A nanobody against 5-carboxymethyl-2-hydroxymuconate isomerase

The binder covers a helical surface of 5-carboxymethyl-2-hydroxymuconate isomerase from Alphaproteobacteria, where small and nonpolar side chains lie among charged ones. All structures and binding effects here are computed predictions, and none is measured by experiment.

Target sequence: MPNVTIYAPESLLAQPDETYETFLGTCNALCVDLIRAEPDKVHVIFVATGRHAIGRPGYIEVKLRAGGHRTRELMGEFMDKLDAAFRTAFGADVRIRCFAYEGEHIFARN

Starting nanobody sequence: QVQLVESGGGLVQAGGSLRLSCAASGYTDKIKYVGWFRQAPGKEREGVAAMIVEFEITLYADSVKGRFTISRDKGKNTVYLQMDSLKPEDTATYYCAATSKFLYAGEFDQWGQGTQVTVSS

In silico complex, binder last:
């Protein structure tokens, strides 16, 4: 963790490769340098959605380990910057949800 | 190839200000992420501020938030670090760094020579 999953319709994801690379790099930089994730623990993927949906065109779900440094204010900054990056890269509105879990409730295999 | 040259360091009283400059030359259009790092004697090098170039998203270490500001003049290929309300613990050699390899958490791979900042009480 953090695990960042970007859901968007395929039509929205039809962008140049450089746009994806820059957005993925931005997600990684926000994880490592803002919320202090270990570089090897960051995972970012895109998932194409179908043509029928209610709500904003994009949805980003972040699952992460809770920590004292990951305050409401810091996570707010993280989501604001991720939103700005998504709007610039894909030209669309996005919904963002971050779910922080206590380490004792995270079961992981590498 | 990209070359980075820092300037603007010096001696300043606590509470004072300095502005560091990082002039970039060479193939600078591929730079995606730039940052300022510092290293005090006997300590590990630490990140101070960074900018995601395309989105102009800025990031700061907790110890400098509200006091330091990273900015860029695209026309001059120059990145700045405005340092206000300086403290003796800000004394360090300051390095500019950059990368064009943004995916897969690549380390900063282009570094300047450093400029000394000394904050006296």
């Amino acid at each position: 963790m953090p695990n960042v999953t970007i859901y968007a319709p395929e039509s929205l994801l039809a962008q140049p490769d450089e746009t994806y690379e820059t957005f993925l790099g931005t997600c990684n930089a926000l994880c490592v340098d803002l919320i202090r994730a270990e570089p090897d623990k960051v995972h970012v993927i895109f998932v194409a959605t179908g043509r029928h949906a209610i709500g904003r065109p994009g949805y980003i779900e972040v699952k992460l380990r809770a920590g004292g440094h990951r305050t409401r204010e810091l996570m707010g900054e993280f989501m604001d910057k991720l939103d700005a990056a998504f709007r610039t890269a894909f030209g669309a509105d996005v919904r963002i949800r971050c779910f922080a879990y206590e380490g004792e409730h995270i079961f992981a295999r590498n | 190839q990209v070359q980075l040259v820092e300037s603007g360091g010096g001696l300043v009283q606590a509470g004072g200000s300095l502005r560091l400059s990082c002039a970039a030359s060479g193939y600078t259009d591929k730079i995606k992420y730039v940052g300022w790092f510092r290293q005090a004697p006997g300590k590990e090098r630490e990140g101070v501020a960074a900018m995601i170039v395309e989105f102009e998203i800025t990031l700061y270490a907790d110890s400098v938030k509200g006091r330091f500001t990273i900015s860029r003049d695209k026309g001059k290929n120059t990145v700045y670090l405005q340092m206000d309300s300086l403290k003796p613990e800000d004394t360090a050699t300051y390095y500019c760094a950059a990368t064009s390899k943004f995916l897969y958490a690549g380390e900063f791979d282009q570094w300047g020579q450093g400029t000394q900042v000394t904050v006296s009480s």

Residues are numbered sequentially along each chain, without an antibody numbering scheme. The site spans two stretches of the target, Glu18 to Leu34 and Leu74 to Ala89. The binder's CDR1 and CDR3 loops meet the first, while CDR2 reaches both. At the start, binder Lys32 forms a salt bridge with target Glu18, and framework Lys65 forms one with target Glu77. Every mutation is made in the binder, on the best design so far.

Design 1. In this binder, I52L, F55Y and F102W together are predicted to reduce binding sharply. Originally, Ile52 in CDR2 rests on target Thr26 and Ala29, Phe55 in the same loop covers Thr22, Thr26, Ala85 and Thr88, and Phe102 in CDR3 lies over Gly25, Thr26 and Ala29. The variant has no reliable modelled position on the target. Reshaping several side chains around target Thr26 may spoil the fit, but no single mutation can be blamed.

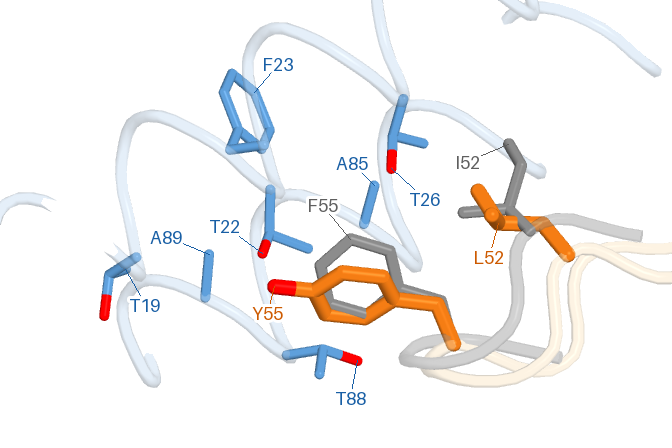
F55Y and I52L near target Thr22, Phe23, Thr26 and Ala85, with old side chains gray, new ones orange and target residues blue. Only one of the repeated predictions is pictured each time, with dashes for its possible hydrogen bonds; some don't hold up in repeat predictions, and the text doesn't count them.

Design 2. In a word, the predicted binding with I52L, L59F and L103F is worse, and by a wide margin. Besides Ile52, this replaces CDR2 Leu59, which sits against target Leu34, and CDR3 Leu103, which meets target Glu21 and Leu24. No dependable complex emerges. All the replacements are hydrophobic, so shape or size may be the difficulty.

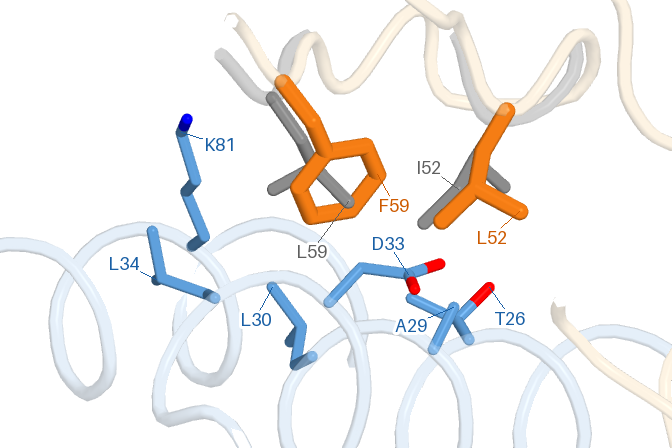
L59F and I52L beside target Thr26, Ala29, Asp33 and Leu34.

Design 3. The modelled grip of the Y33R, E54L and Y104F variant loosens. Tyr33 in CDR1 lies against target Ala29 and hydrogen-bonds to Asp33; arginine forms a salt bridge with Asp33 but gives up Ala29, as does binder Phe102. Leu54 in CDR2 keeps the glutamate's contact with target Thr22. Phe104 in CDR3 grazes target Asn28, where tyrosine makes no lasting contact. The new charge pair may not repay the lost packing, though the mutations' effects cannot be separated.

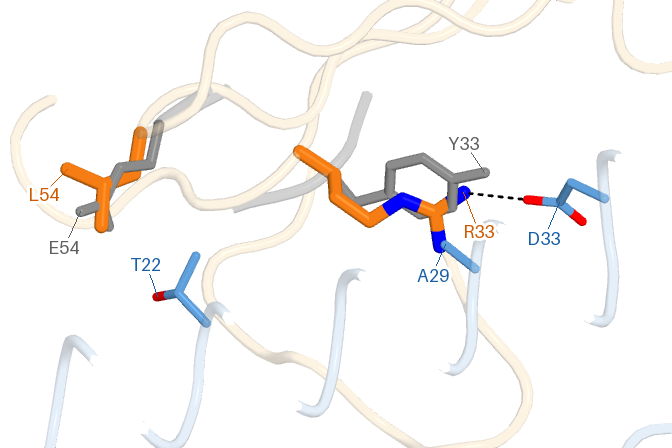
E54L and Y33R with target Thr22, Ala29 and Asp33.

Design 4. With I57Y, L59Y and L103V, the binder likely ranks far below the best design so far. Ile57 in CDR2 normally leans on target Lys81, whose side chain has a long nonpolar stem. The mutations enlarge this residue and the one facing target Leu34, while shortening the one facing Glu21 and Leu24. The variant cannot be placed with confidence, leaving the cause open.

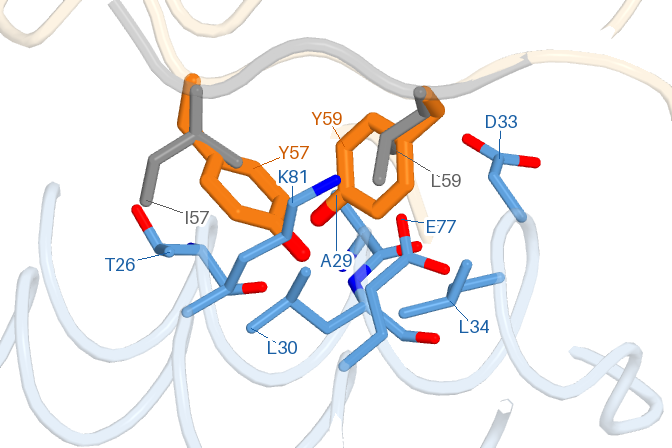
I57Y and L59Y, laid onto the earlier design's pose, near target Asp33, Leu34, Glu77 and Lys81.

Design 5. Relative to the best design so far, I52L, F55L and A105G greatly weaken the predicted association. Leucine removes the ring that spans the target's two stretches at binder position 55. Glycine adds flexibility to CDR3, where Ala105 only brushes target Asn28. No trustworthy pose results. I52L is shared with designs 1 and 2, which makes it suspect, but each time it has company.

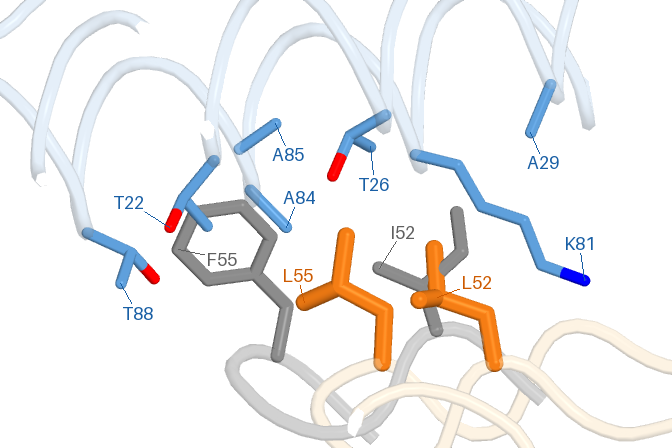
F55L and I52L among target Thr22, Thr26, Ala29, Ala85 and Thr88.

Design 6. In this binder, Y33L is predicted to reduce binding. Leucine cannot replace the tyrosine's hydrogen bond to target Asp33, and it does not hold on to Ala29 either. Binder Phe102 also leaves target Ala29, and binder Leu103 leaves target Leu24. Tyr33 therefore seems to help seat CDR3 as well as making its own contacts.

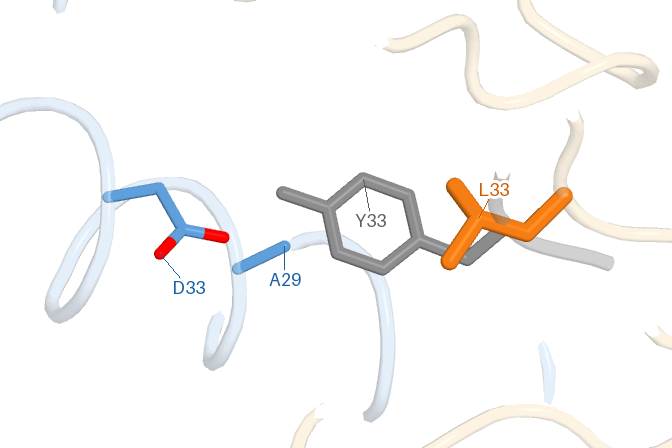
Y33L opposite target Ala29 and Asp33.

Design 7. For F102S, the one-word forecast for binding is worse, and heavily so. The phenyl ring covers target Gly25, Thr26 and Ala29, whereas serine makes no stable contact, and neighbouring binder Leu103 loses target Leu24. Glycine and alanine leave a low, open patch on a helix. A flat ring can lie across it, and a short polar side chain probably leaves it bare.

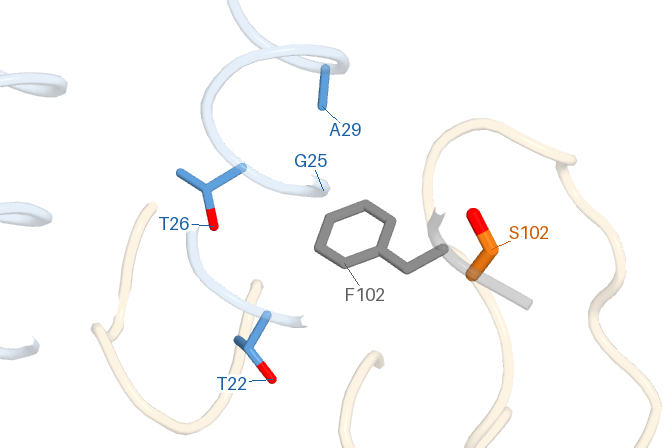
F102S over target Thr22, Gly25, Thr26 and Ala29.

Design 8. The predicted grip of the L59P variant loosens drastically. The leucine's hydrophobic contact with target Leu34 gives way to a model with no credible binding position. Proline restricts the backbone and lacks an amide hydrogen, so it may distort the end of CDR2. This outcome need not reflect the value of the Leu34 contact alone.

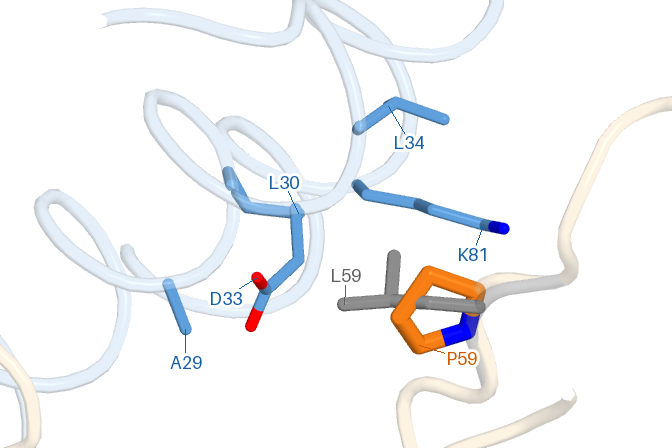
L59P, laid onto the earlier design's pose, near target Leu30, Asp33 and Leu34.

Design 9. With L59E, F102S and A105H, the binder is expected to rank far below the best design so far. Glutamate brings a negative charge to the position facing target Leu34, next to acidic Asp33, and histidine adds bulk near target Asn28. The complex is too uncertain to show new contacts. F102S is very costly by itself, so little can be learned about the other mutations.

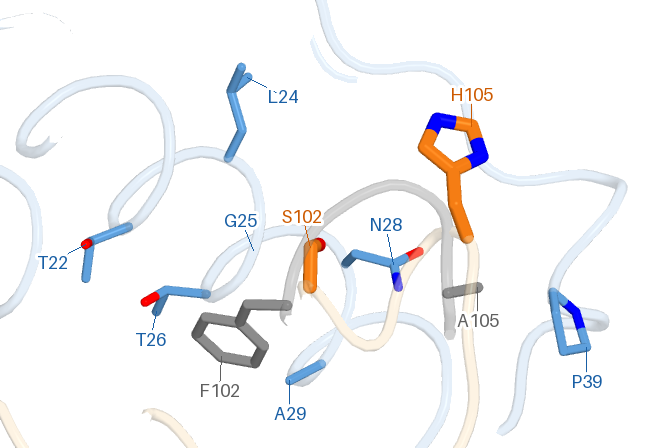
F102S and A105H, laid onto the earlier design's pose, by target Gly25, Thr26, Asn28 and Ala29.

Design 10. Against the best design so far, I57R, F102Y and A105F weaken the computed association severely. Arginine puts a positive charge where isoleucine meets target Lys81, tyrosine adds a hydroxyl to the ring over target Gly25, and phenylalanine enlarges the residue beside target Asn28. Repulsion or crowding could contribute, but without a convincing pose neither can be checked.

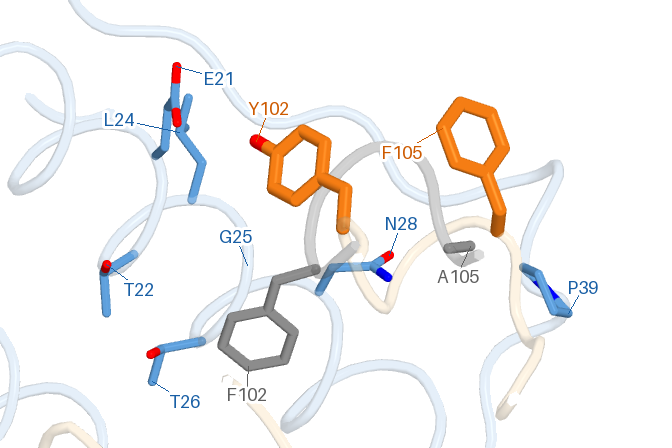
F102Y and A105F, laid onto the earlier design's pose, near target Glu21, Gly25, Thr26 and Asn28.

Design 11. In this binder, F55Y is predicted to boost binding. Tyrosine keeps the ring's contacts with target Thr22, Thr26, Ala85 and Thr88 and also reaches Phe23. The slightly longer side chain seems to fill the space between the helices more fully. Design 1 contains the same mutation, so its poor showing probably owes to the accompanying changes or their combination. F55Y is carried forward in the new best design so far.

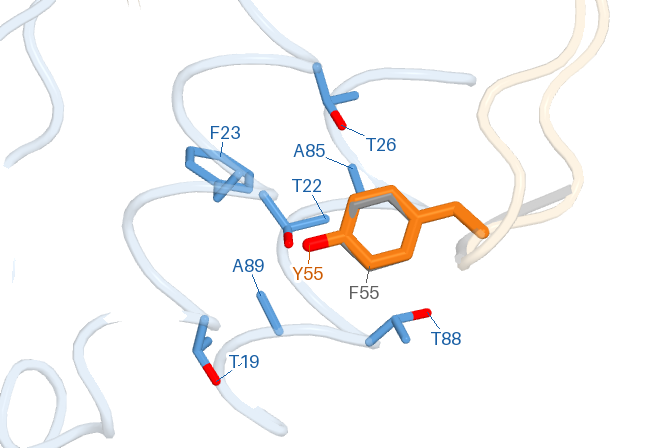
F55Y among target Thr22, Phe23, Thr26, Ala85 and Thr88.

Design 12. Put briefly, I57T, L59I and A105K make predicted binding much worse. Threonine offers target Lys81 less nonpolar surface than isoleucine does, Ile59 moves the branch point of the side chain facing target Leu34, and lysine adds length and charge near target Asn28. The model finds no secure placement, so the contacts do not explain the loss.

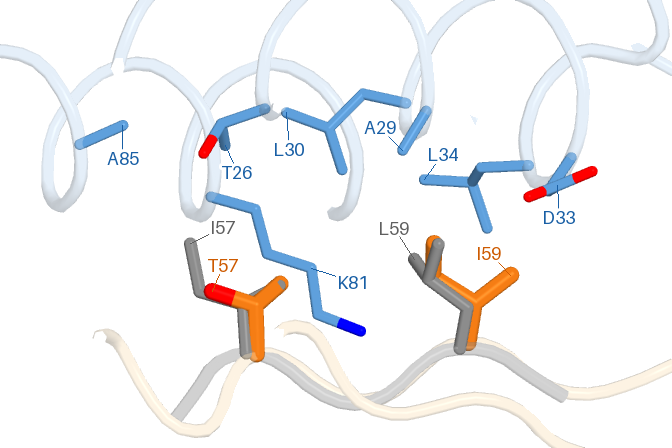
L59I and I57T near target Leu30, Leu34, Lys81 and Ala85.

Design 13. The modelled grip of the L103W variant neither tightens nor loosens appreciably. Leucine rests on target Glu21 and Leu24, while tryptophan only skims Gly25 and Asn28. That so different a side chain makes so little difference suggests some freedom at this CDR3 position. Leu103 stays.

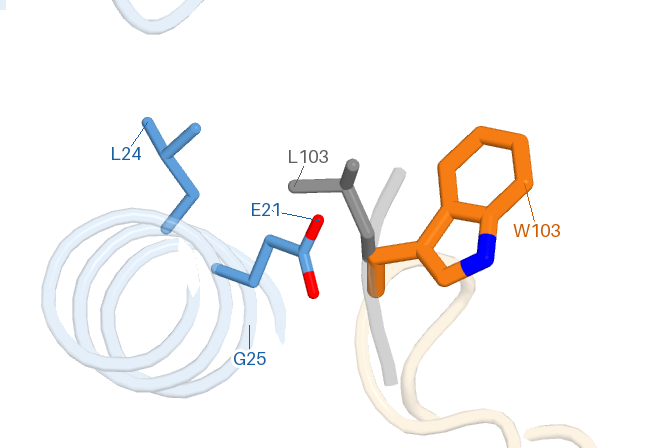
L103W beside target Glu21, Leu24 and Gly25.

Design 14. With F102Y, the binder likely ranks well below the best design so far, a large drop for one added hydroxyl. Phe102 at this stage covers target Thr22, Gly25, Thr26 and Ala29. Tyrosine leaves them all for Glu21, and binder Tyr33 loses target Ala29. The patch apparently has no suitable place for the hydroxyl, so the ring shifts away.

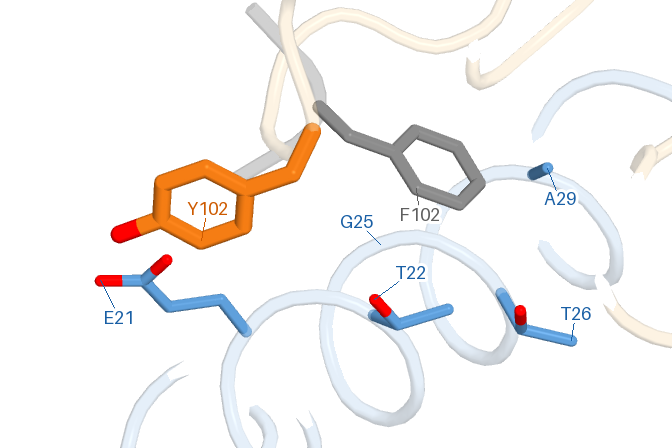
F102Y with target Glu21, Thr22, Gly25, Thr26 and Ala29.

Design 15. Relative to the best design so far, T58N, Y104R and G106T strengthen the predicted association. Asn58 in CDR2 keeps threonine's backbone hydrogen bond to target Lys81, and Arg104, like the tyrosine it replaces here, only brushes target Asn28. Thr106 in CDR3 settles against target Ala29, where glycine has no steady contact, while binder Phe102 lets go of target Thr22. The added packing is a plausible source of the gain, but no mutation is tested separately. All three are carried forward.

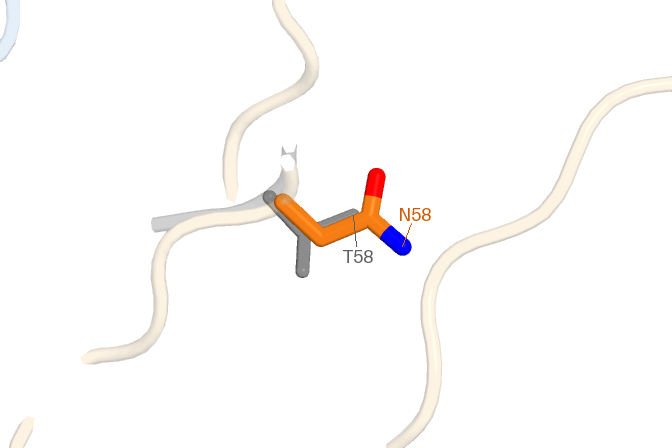
T58N, with no target residue close enough to be drawn.

Design 16. In this binder, A105S is predicted to leave binding essentially unaltered. Alanine and serine both make only glancing contact with target Asn28, and the hydroxyl finds no hydrogen-bond partner on the target. Either small residue seems acceptable here, and Ala105 is retained.

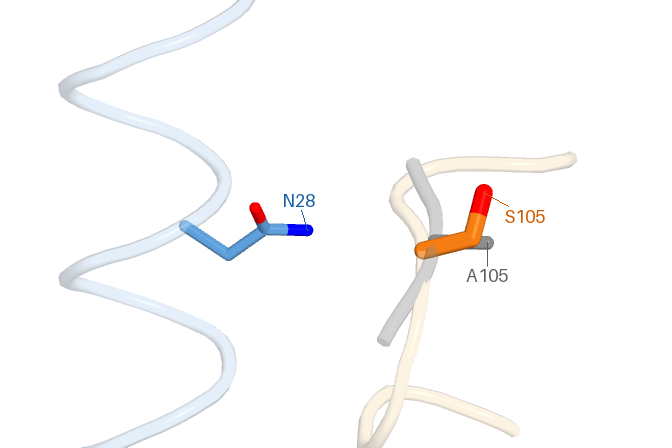
A105S next to target Asn28.

Design 17. The word for predicted binding with F102Y, now alongside the mutations of design 15, is worse. The ring trades target Gly25, Thr26 and Ala29 for Glu21 and Thr22. Binder Tyr55 also loses a hydrogen bond to the backbone of target Phe23, which is present in the best design so far. The penalty is smaller than in design 14, but the similar displacement supports the idea that this patch prefers a wholly nonpolar ring.

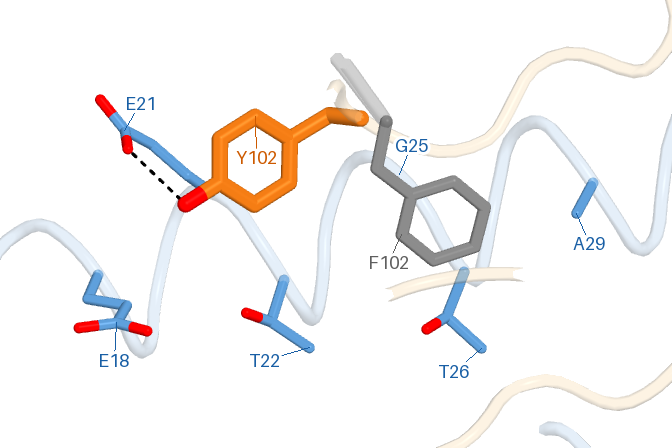
F102Y near target Glu21, Thr22, Gly25, Thr26 and Ala29.

Design 18. The computed grip of the Y55F variant loosens. Phenylalanine keeps the packing against target Thr22, Phe23, Thr26, Ala85 and Thr88 and even adds Ala89, but it cannot hydrogen-bond to the Phe23 backbone. That bond appears to be worth more than the extra packing. The result agrees with design 11 in favoring tyrosine, although the bond is not evident in that earlier model.

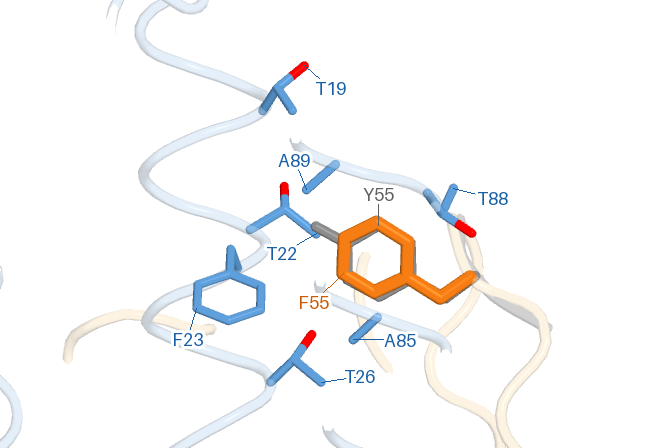
Y55F among target Phe23, Thr26, Ala85, Thr88 and Ala89.

Design 19. With Y33Q, the binder likely ranks below the best design so far. Tyrosine lies against target Ala29 and Asp33 and hydrogen-bonds to the latter, whereas glutamine hardly reaches Asp33. Binder Glu54 also loses a hydrogen bond to target Thr22, and binder Ile57 comes off target Ala85. Taken with the leucine and arginine variants, this suggests that the position needs a ring and a hydrogen-bond donor together.

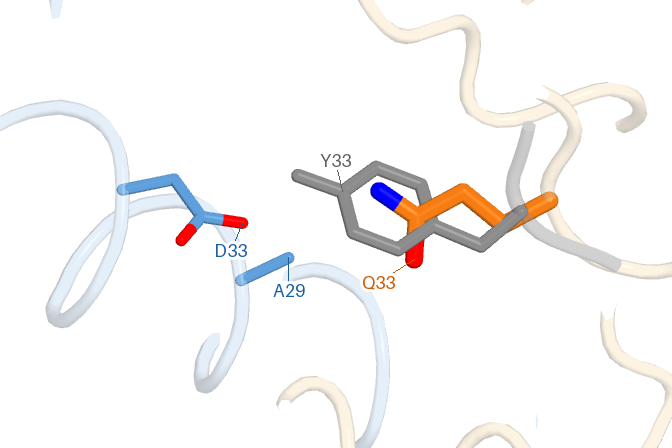
Y33Q facing target Ala29 and Asp33.

The best design overall is design 15, which carries F55Y, T58N, Y104R and G106T. It is predicted to bind better than the starting nanobody, and its modelled interface is moderately confident.

Final sequence: QVQLVESGGGLVQAGGSLRLSCAASGYTDKIKYVGWFRQAPGKEREGVAAMIVEYEINLYADSVKGRFTISRDKGKNTVYLQMDSLKPEDTATYYCAATSKFLRATEFDQWGQGTQVTVSS

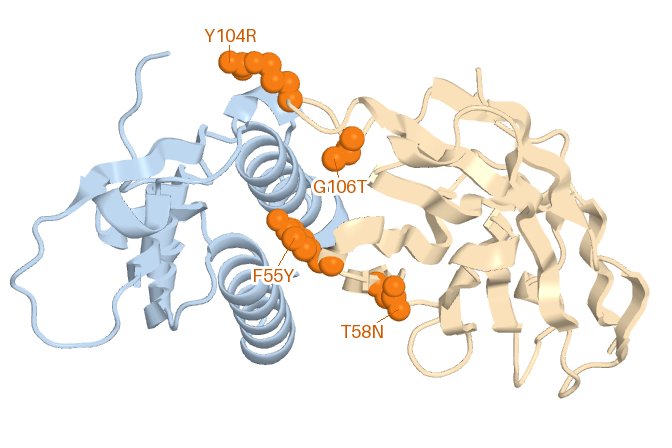
The whole final complex, with the target pale blue, the binder pale orange and side chains that differ from the start as orange spheres.

The predictions favor an interface carried by aromatic residues at binder positions 33, 55 and 102. Tyrosine suits position 33, covering target Ala29 while bonding to Asp33. It also suits position 55, where it fits between the helices and bonds to the backbone of target Phe23. Position 102 favors phenylalanine over target Gly25, Thr26 and Ala29. The same hydroxyl thus helps at 55, where it can find a partner, and hurts at 102, where it seems to displace the ring.

Around these, the preferred model has nonpolar contacts from binder Ile52 to target Thr26, Ile57 to Lys81 and Ala85, and Thr106 to Ala29. Its polar links run from binder Lys32 to target Glu18, Lys65 to Glu77, Glu54 to Thr22, and the Asn58 backbone to Lys81. None of these is tested in isolation. Position 103 tolerates tryptophan and position 105 serine, without predicted gain.

The predictions argue against leucine or glutamine at binder position 33, serine or tyrosine at 102, and proline at 59. They also favor leaving Ile52, Ile57 and Leu59 in place: every design that changes one fares far worse, although all except L59P include other mutations.